# Side-chain substitutions in a minibinder against bacterial cytidine deaminase

The target is a bacterial cytidine deaminase.

Target sequence: MNTTLSFIKLASEIRVKAYAPYSRHRVGACLVTQDDHIFLGVNVENCSFPLGVCAERVAIYKAVSEGYLKFKKLVLVTGNEEISAPCGGCRQVIREFAPDLEIIVANPKNLYKTFFLKDLLPHAFSPESYLKGQDPSS

Starting minibinder: QSRSRDDILDRILILAILLAHSNHSEADKREIRSLIRDNRISEEEVRRAFREFASDDDDPAPARIGRRAFEYVKREFFV

Structure prediction before any mutation:
Amino acid sequence: MNTTLSFIKLASEIRVKAYAPYSRHRVGACLVTQDDHIFLGVNVENCSFPLGVCAERVAIYKAVSEGYLKFKKLVLVTGNEEISAPCGGCRQVIREFAPDLEIIVANPKNLYKTFFLKDLLPHAFSPESYLKGQDPSS
Amino acid sequence: QSRSRDDILDRILILAILLAHSNHSEADKREIRSLIRDNRISEEEVRRAFREFASDDDDPAPARIGRRAFEYVKREFFV
């Protein structure tokens, strides 16, 4: 089993644990840190939809809470046969930690597409831009 | 519904990785225990399955993940 298919299988297994009673759209996430740890996440809906949290954010917040800040790969499995990139809000969350992240999105048949965050969010807010504007010596 | 031996080992492998990487589930532990018992799965078969998971890749992440999961399975199910 190759690496990509292995991570797709992990994300697919965790996906069944998603809390999605309103949309029935379940997503599983497998986040790989730069030092080869993994963190798994599922989406958690709320009846007030803006309060819901996507699977990739759950995985990222778990990793950050454990002290892992550098990520190299994110693998998502959704229930949709048509493969699409992560939403814009999740792209900005990912950008905070991993501007060059490789993102793999798979469907239920293990077909997948690879995206790179830099191609999805070329003009993102960045910590460097924010902090650079506050430096009085520049 | 009959499963091949490779399918059984794949299921054990995936559940073990989930358990080893912070997914606490008594149901998953029971499933692994039942699969091992009902199919007479040996420690060596499990070791081989995790080695194959790690060896098909030039990326070091699978090797670390597989080794951690195998040590968990050995400790929890084969002592």

Every structure and binding outcome here comes from a prediction model, and none has been measured in an assay.

## 1. Positions 11, 17 and 56

This mutant changes the binder's arginine 11 to asparagine and isoleucine 17 to tyrosine, both in helix 1, and aspartate 56 to glutamine in a loop. The starting design, our first reference, has no reliable placement on the target, so the old residues have no contacts to describe.

The mutant underperforms in silico and is dropped. It is not placed reliably either, which leaves the loss unexplained.

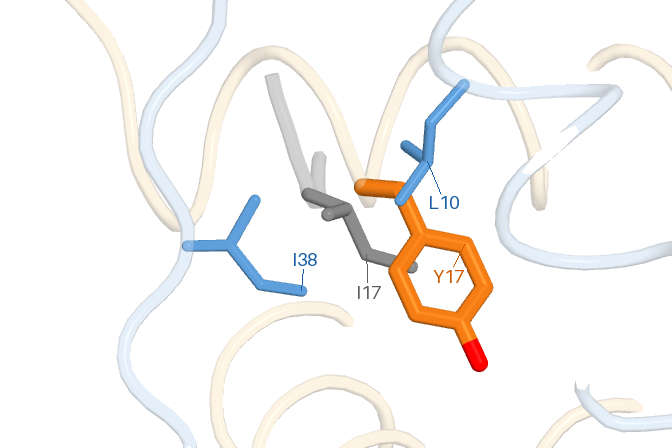
Isoleucine 17 to tyrosine near the target's Leu10 and Ile38, with the old side chain in gray, the new one in orange and target residues in blue. Throughout, dashed lines are the polar contacts of just the one model drawn; the discussion ignores those that don't recur across predictions.

## 2. Position 64

The substitution is arginine 64 to lysine, in the binder's helix 4. Arg64 has no known partner, since the reference lacks a dependable pose.

This one is predicted to bind more tightly and becomes the reference. The binder now settles on the target, with Lys64 lying against the target's Asp36 and forming a salt bridge to it. Arginine is positive too, so charge alone is an unlikely explanation. A slimmer side chain may fit here better than the broad guanidinium group.

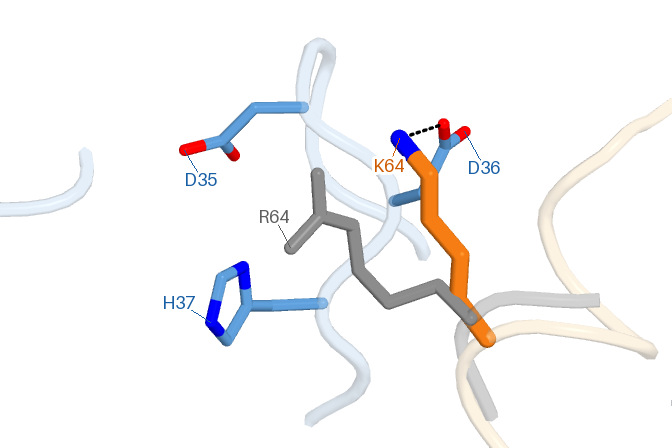
Arginine 64 to lysine, with the target's Asp35, Asp36 and His37.

## 3. Position 14

In binder helix 1, we go from isoleucine 14 to aspartate. The isoleucine rests against the target's Lys9 and Glu13.

The substitution is expected to hurt, so Ile14 stays. The model can no longer place the binder with confidence. Lysine and glutamate have nonpolar stems that isoleucine can cover, whereas aspartate probably covers them poorly and brings a negative charge close to Glu13.

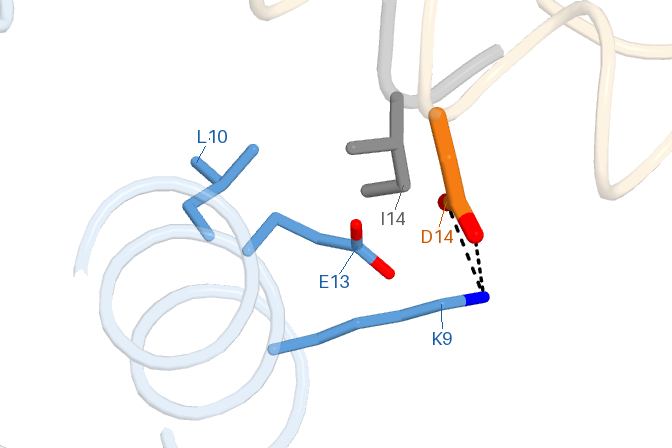
Isoleucine 14 to aspartate, beside the target's Lys9, Leu10 and Glu13.

## 4. Positions 18, 59 and 60

This mutant combines leucine 18 to glutamine, aspartate 59 to asparagine and proline 60 to arginine. Leu18, in helix 1, touches the target's Ile14. The loop residue Asp59 lies against the target's Thr3 and forms salt bridges with Lys72 and Lys73, despite sitting near the like-charged Asp36. Pro60, in helix 4, only grazes Asp36.

The result is a large predicted loss, with no dependable pose, and the reference stands. A hydrophobic side chain, a charge and a rigid backbone position are all removed together, so the damage cannot be assigned to any one.

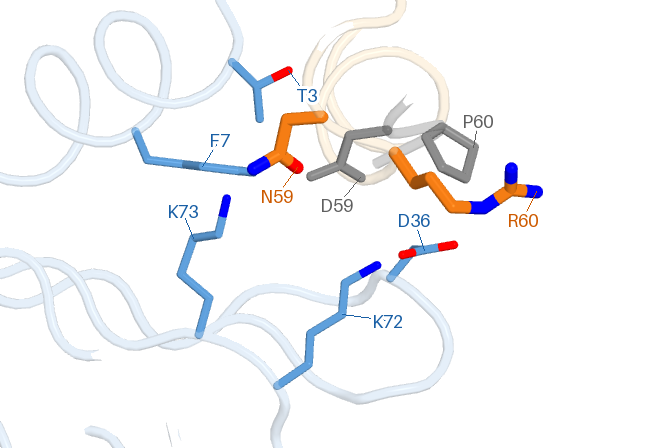
Aspartate 59 to asparagine and proline 60 to arginine, overlaid on the reference pose near the target's Thr3, Asp36, Lys72 and Lys73.

## 5. Position 28

Here the change is aspartate 28 to leucine, in binder helix 2. Asp28 forms a salt bridge with the target's Lys17.

The mutant is predicted to bind more weakly and is set aside. Its placement becomes uncertain, plausibly because leucine offers nothing to the lysine's charged tip.

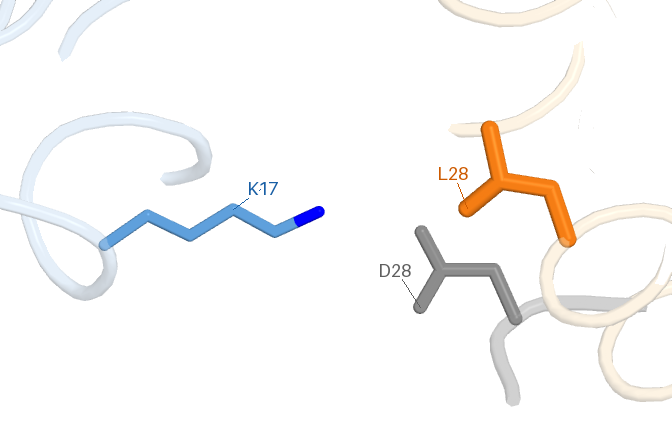
Aspartate 28 to leucine, next to the target's Lys17.

## 6. Positions 62, 64 and 65

Binder helix 4 receives proline 62 to asparagine, lysine 64 to leucine and isoleucine 65 to glycine. On the target, Pro62 contacts Thr3 and Phe7, Lys64 pairs with Asp36, and Ile65 sits against Phe7 and Ile38.

The combination underperforms badly in silico, and none of it is kept. No trustworthy pose remains. Glycine removes a hydrophobic side chain and tends to destabilize helices, which makes it a reasonable suspect, but this mutant does not isolate it.

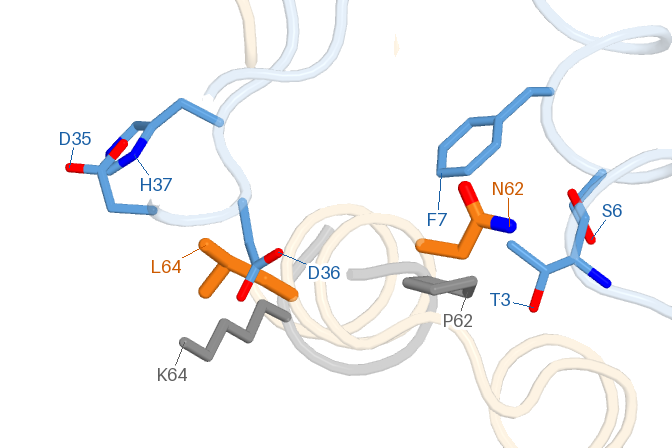
Proline 62 to asparagine and lysine 64 to leucine, overlaid on the reference pose near the target's Thr3, Phe7 and Asp36.

## 7. Position 59

This time the binder's aspartate 59 to glutamate is the only substitution. Asp59 touches the target's Thr3, sits near Asp36 and pairs with Lys72 and Lys73.

A predicted loss follows, so the aspartate is retained. The binder loses its defined position even though the charge is unchanged. That suggests geometry matters, and that an extra methylene group is hard to accommodate in this loop.

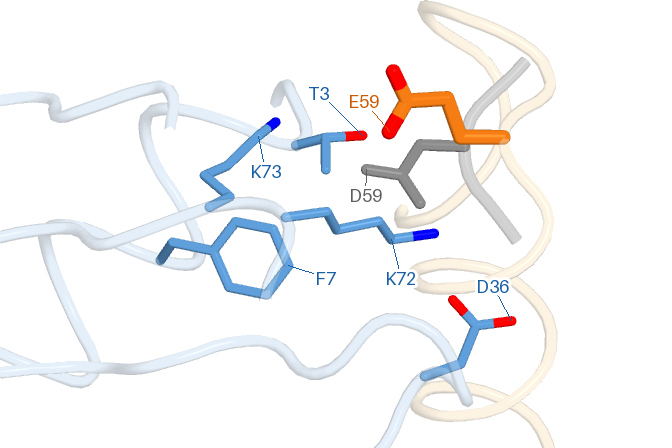
Aspartate 59 to glutamate, among the target's Thr3, Phe7, Asp36, Lys72 and Lys73.

## 8. Position 28

In helix 2, aspartate 28 to glutamine replaces the binder's salt-bridge partner for the target's Lys17.

This is expected to hurt, and the reference is unchanged. Again the model finds no convincing placement. Glutamine can form hydrogen bonds but is neutral, like the leucine tried earlier, so the simplest inference is that this position needs its negative charge.

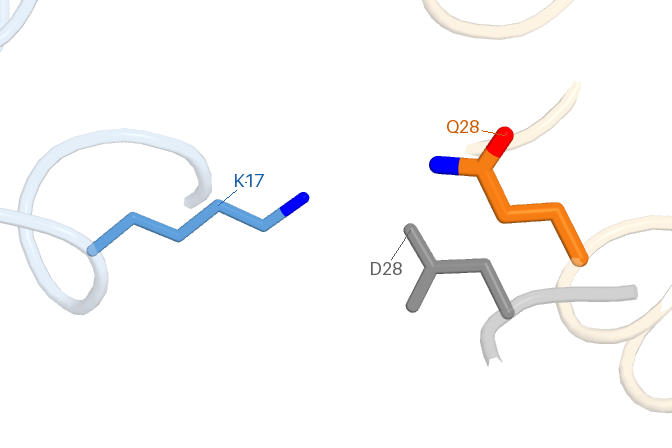
Aspartate 28 to glutamine, with the target's Lys17.

## 9. Position 14

Next comes isoleucine 14 to threonine, where binder helix 1 leans on the target's Lys9 and Glu13.

The mutant performs about the same in silico, so the reference keeps Ile14. Thr14 still touches both residues and adds a hydrogen bond to Lys9. Elsewhere, the binder's Asp59 loses its salt bridge to the target's Lys73, and Pro62 leaves the target's Phe7. Threonine is branched and uncharged like isoleucine, which may be why it is tolerated where aspartate is not.

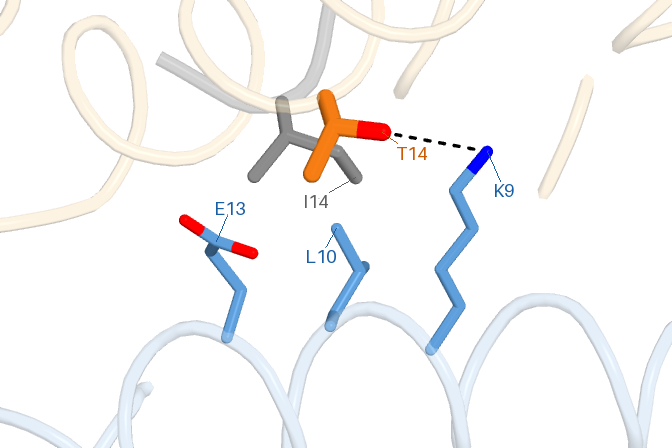
Isoleucine 14 to threonine, with the target's Lys9, Leu10 and Glu13.

## 10. Positions 21, 23 and 56

The binder gets histidine 21 to tyrosine in helix 1, along with asparagine 23 to valine and aspartate 56 to leucine in loops. His21 touches the target's Ile38, while Asn23 and Asp56 make no lasting contact.

The mutant outperforms in silico, and all three substitutions go into the new reference. Tyr21 covers the target's His37 as well as Ile38. Val23 nestles against the target's Ile14, Lys17 and Leu40, and Leu56 just brushes Met1, Asn2, Thr3 and Ser6. Wider nonpolar coverage is the likely benefit, though no single substitution can be credited.

Other contacts shift too. The binder's Ile14, Leu15 and Pro60 now pack against the target's Leu10, Glu13 and Asp36, respectively. Asp59 gives up its salt bridges to Lys72 and Lys73, and Pro62 loses touch with Phe7.

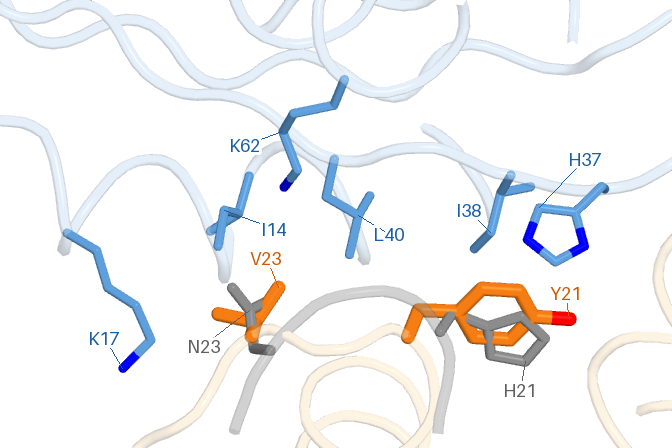
Asparagine 23 to valine and histidine 21 to tyrosine, with the target's Ile14, Lys17, His37, Ile38 and Leu40.

## 11. Position 15

This mutant carries leucine 15 to arginine in binder helix 1. Leu15 lies against the target's Glu13.

Binding is predicted to be weaker, so the leucine stays. Arg15 makes only glancing contact with Glu13 and no salt bridge. The binder's Arg11 also loses its own salt bridge to that glutamate, and Leu18 pulls away from the target's Ile14 and Leu40. The added arginine probably disturbs how the helix sits, at a site that already has a positive partner.

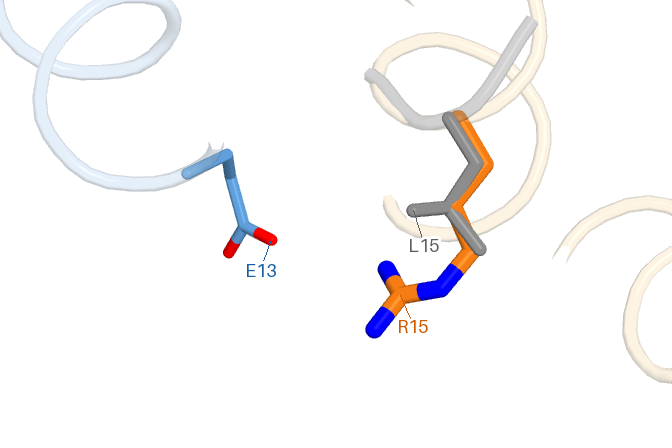
Leucine 15 to arginine, near the target's Glu13.

## 12. Position 57

The substitution is aspartate 57 to leucine, in the binder loop before helix 4. Asp57 hydrogen-bonds to the target's Thr3, including its backbone.

The mutant is predicted to bind far more weakly and is discarded. It has no reliable pose. A leucine side chain cannot form hydrogen bonds, so the change likely removes an anchor at the start of the target's N-terminal helix.

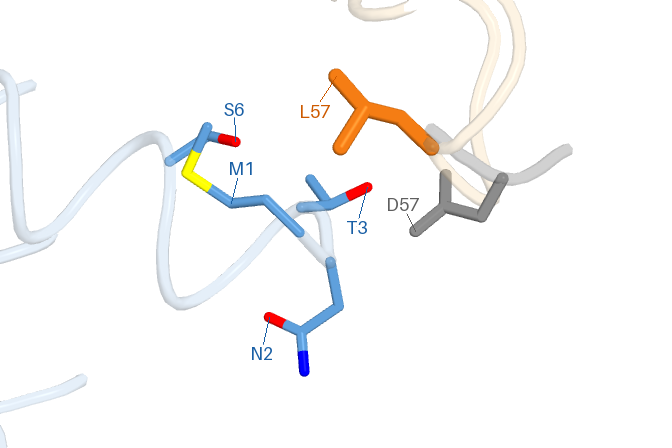
Aspartate 57 to leucine, beside the target's Met1, Asn2, Thr3 and Ser6.

## 13. Position 61

In binder helix 4, alanine 61 to histidine alters a residue that sits against the target's Asp36.

This is expected to hurt a great deal, and Ala61 remains. The complex is no longer modelled with confidence. Where a methyl group already reaches the target, there is probably too little room for an imidazole ring.

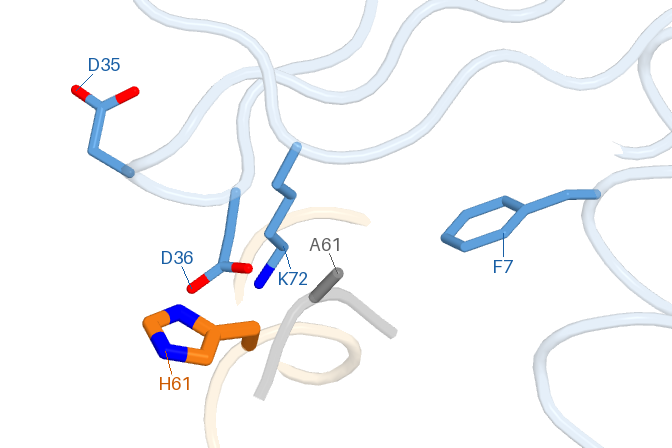
Alanine 61 to histidine, overlaid on the reference pose near the target's Phe7, Asp35, Asp36 and Lys72.

## 14. Position 59

Now the binder loop gets aspartate 59 to serine. In the current reference, Asp59 touches the target's Thr3 and lies close to the like-charged Asp36.

The predicted loss is large, so the reference holds. The binder is left without a settled position. The contacts do not explain this well, since the lysine salt bridges are already gone and serine should relieve any repulsion. Taken with the glutamate result, it suggests that aspartate's particular length and charge are both needed, perhaps to shape the turn into helix 4.

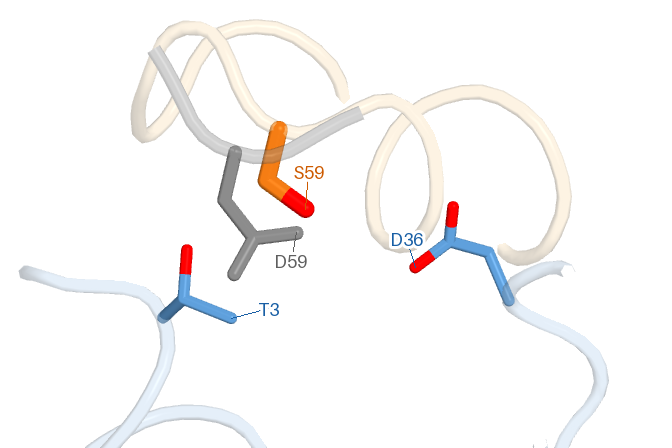
Aspartate 59 to serine, with the target's Thr3 and Asp36.

## 15. Positions 18, 53 and 62

This mutant has leucine 18 to threonine in helix 1, phenylalanine 53 to glutamine in helix 3 and proline 62 to threonine in helix 4. Leu18 contacts the target's Glu13, Ile14 and Leu40, Phe53 skims Ser6, and Pro62 rests on Thr3.

It underperforms by a wide margin in silico and is not carried forward. No clear pose survives. Each substitution trades a nonpolar residue for a polar one, which could weaken the interface or the binder's own fold, but their effects cannot be separated.

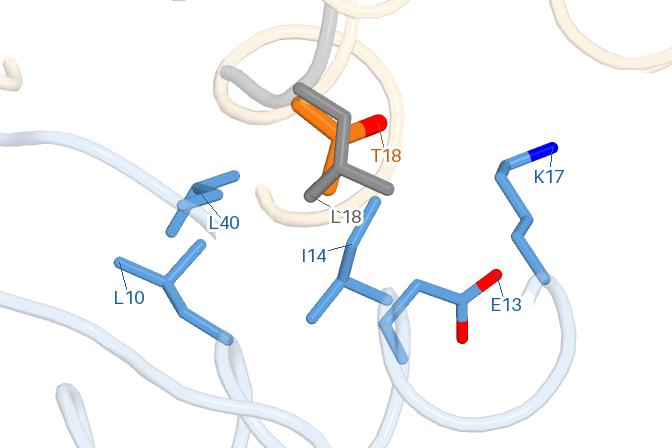
Leucine 18 to threonine, with the target's Leu10, Glu13, Ile14, Lys17 and Leu40.

## 16. Position 64

Here lysine 64 to leucine is made alone in binder helix 4. In this reference, Lys64 hydrogen-bonds to the backbone of the target's Asp35.

Predicted binding is essentially unchanged, and Lys64 is kept. Leu64 packs against the target's Asp36 and His37, apparently making up for the lost hydrogen bond. A positive charge is therefore dispensable in this background. It also hints that the changes at 62 and 65 drove the loss in mutant 6, although the reference has changed since then.

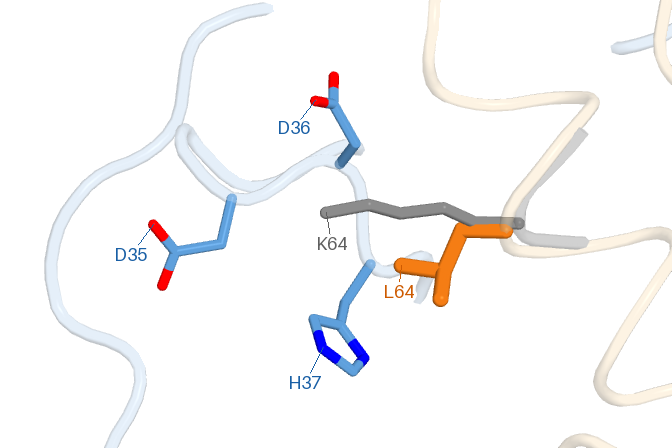
Lysine 64 to leucine, next to the target's Asp35, Asp36 and His37.

## 17. Position 18

Binder helix 1 takes leucine 18 to phenylalanine. Leu18 sits against the target's Glu13, Ile14 and Leu40.

The outcome is a predicted gain, and this mutant becomes the reference. Phe18 keeps those contacts and also reaches the target's Lys17. The binder's Leu56 now packs on the target's Asn2, while Leu15 slips off Glu13. The larger ring probably fills this nonpolar patch more completely, which is consistent with the losses in the mutants carrying glutamine or threonine here.

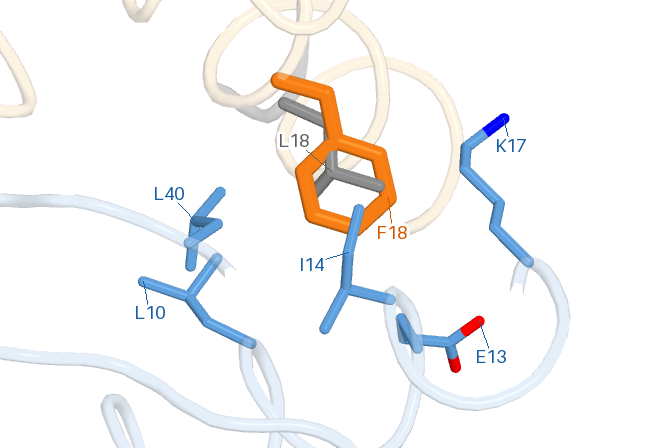
Leucine 18 to phenylalanine, with the target's Leu10, Glu13, Ile14, Lys17 and Leu40.

## The best design and what the predictions favor

Mutant 17 is the best overall. It far outperforms the starting design in silico and has a confidently modelled interface. It carries leucine 18 to phenylalanine, histidine 21 to tyrosine, asparagine 23 to valine, aspartate 56 to leucine and arginine 64 to lysine.

Final minibinder: QSRSRDDILDRILILAIFLAYSVHSEADKREIRSLIRDNRISEEEVRRAFREFASLDDDPAPAKIGRRAFEYVKREFFV

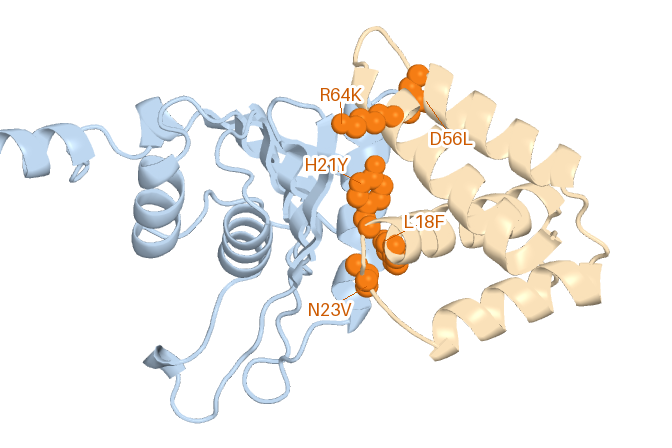
The final complex, with the target in pale blue, the binder in pale orange and side chains that differ from the start as orange spheres.

The predictions favor nonpolar coverage of the target's N-terminal helix and the neighboring strand. The binder's Phe18 and Val23 cover the target's Ile14, Lys17 and Leu40, Tyr21 covers His37 and Ile38, Ile65 meets Phe7 and Ile38, and Ile17 meets Leu10. Of these, only the ring at 18 is supported by a substitution made alone.

Around that patch, the binder's Asp10, Arg11 and Asp28 pair with the target's Lys9, Glu13 and Lys17, respectively. Near the target's Thr3, the predictions favor aspartate at both 57 and 59, and facing Asp36 they favor the small alanine at 61. There is more freedom at binder position 14, which takes isoleucine or threonine, and at 64, which takes lysine or leucine.

The changes to avoid, going by the predictions, are a negative charge at 14, arginine at 15, a neutral residue at 28, bulk at 61, and replacing Asp57 or Asp59, even with something as similar as glutamate at 59.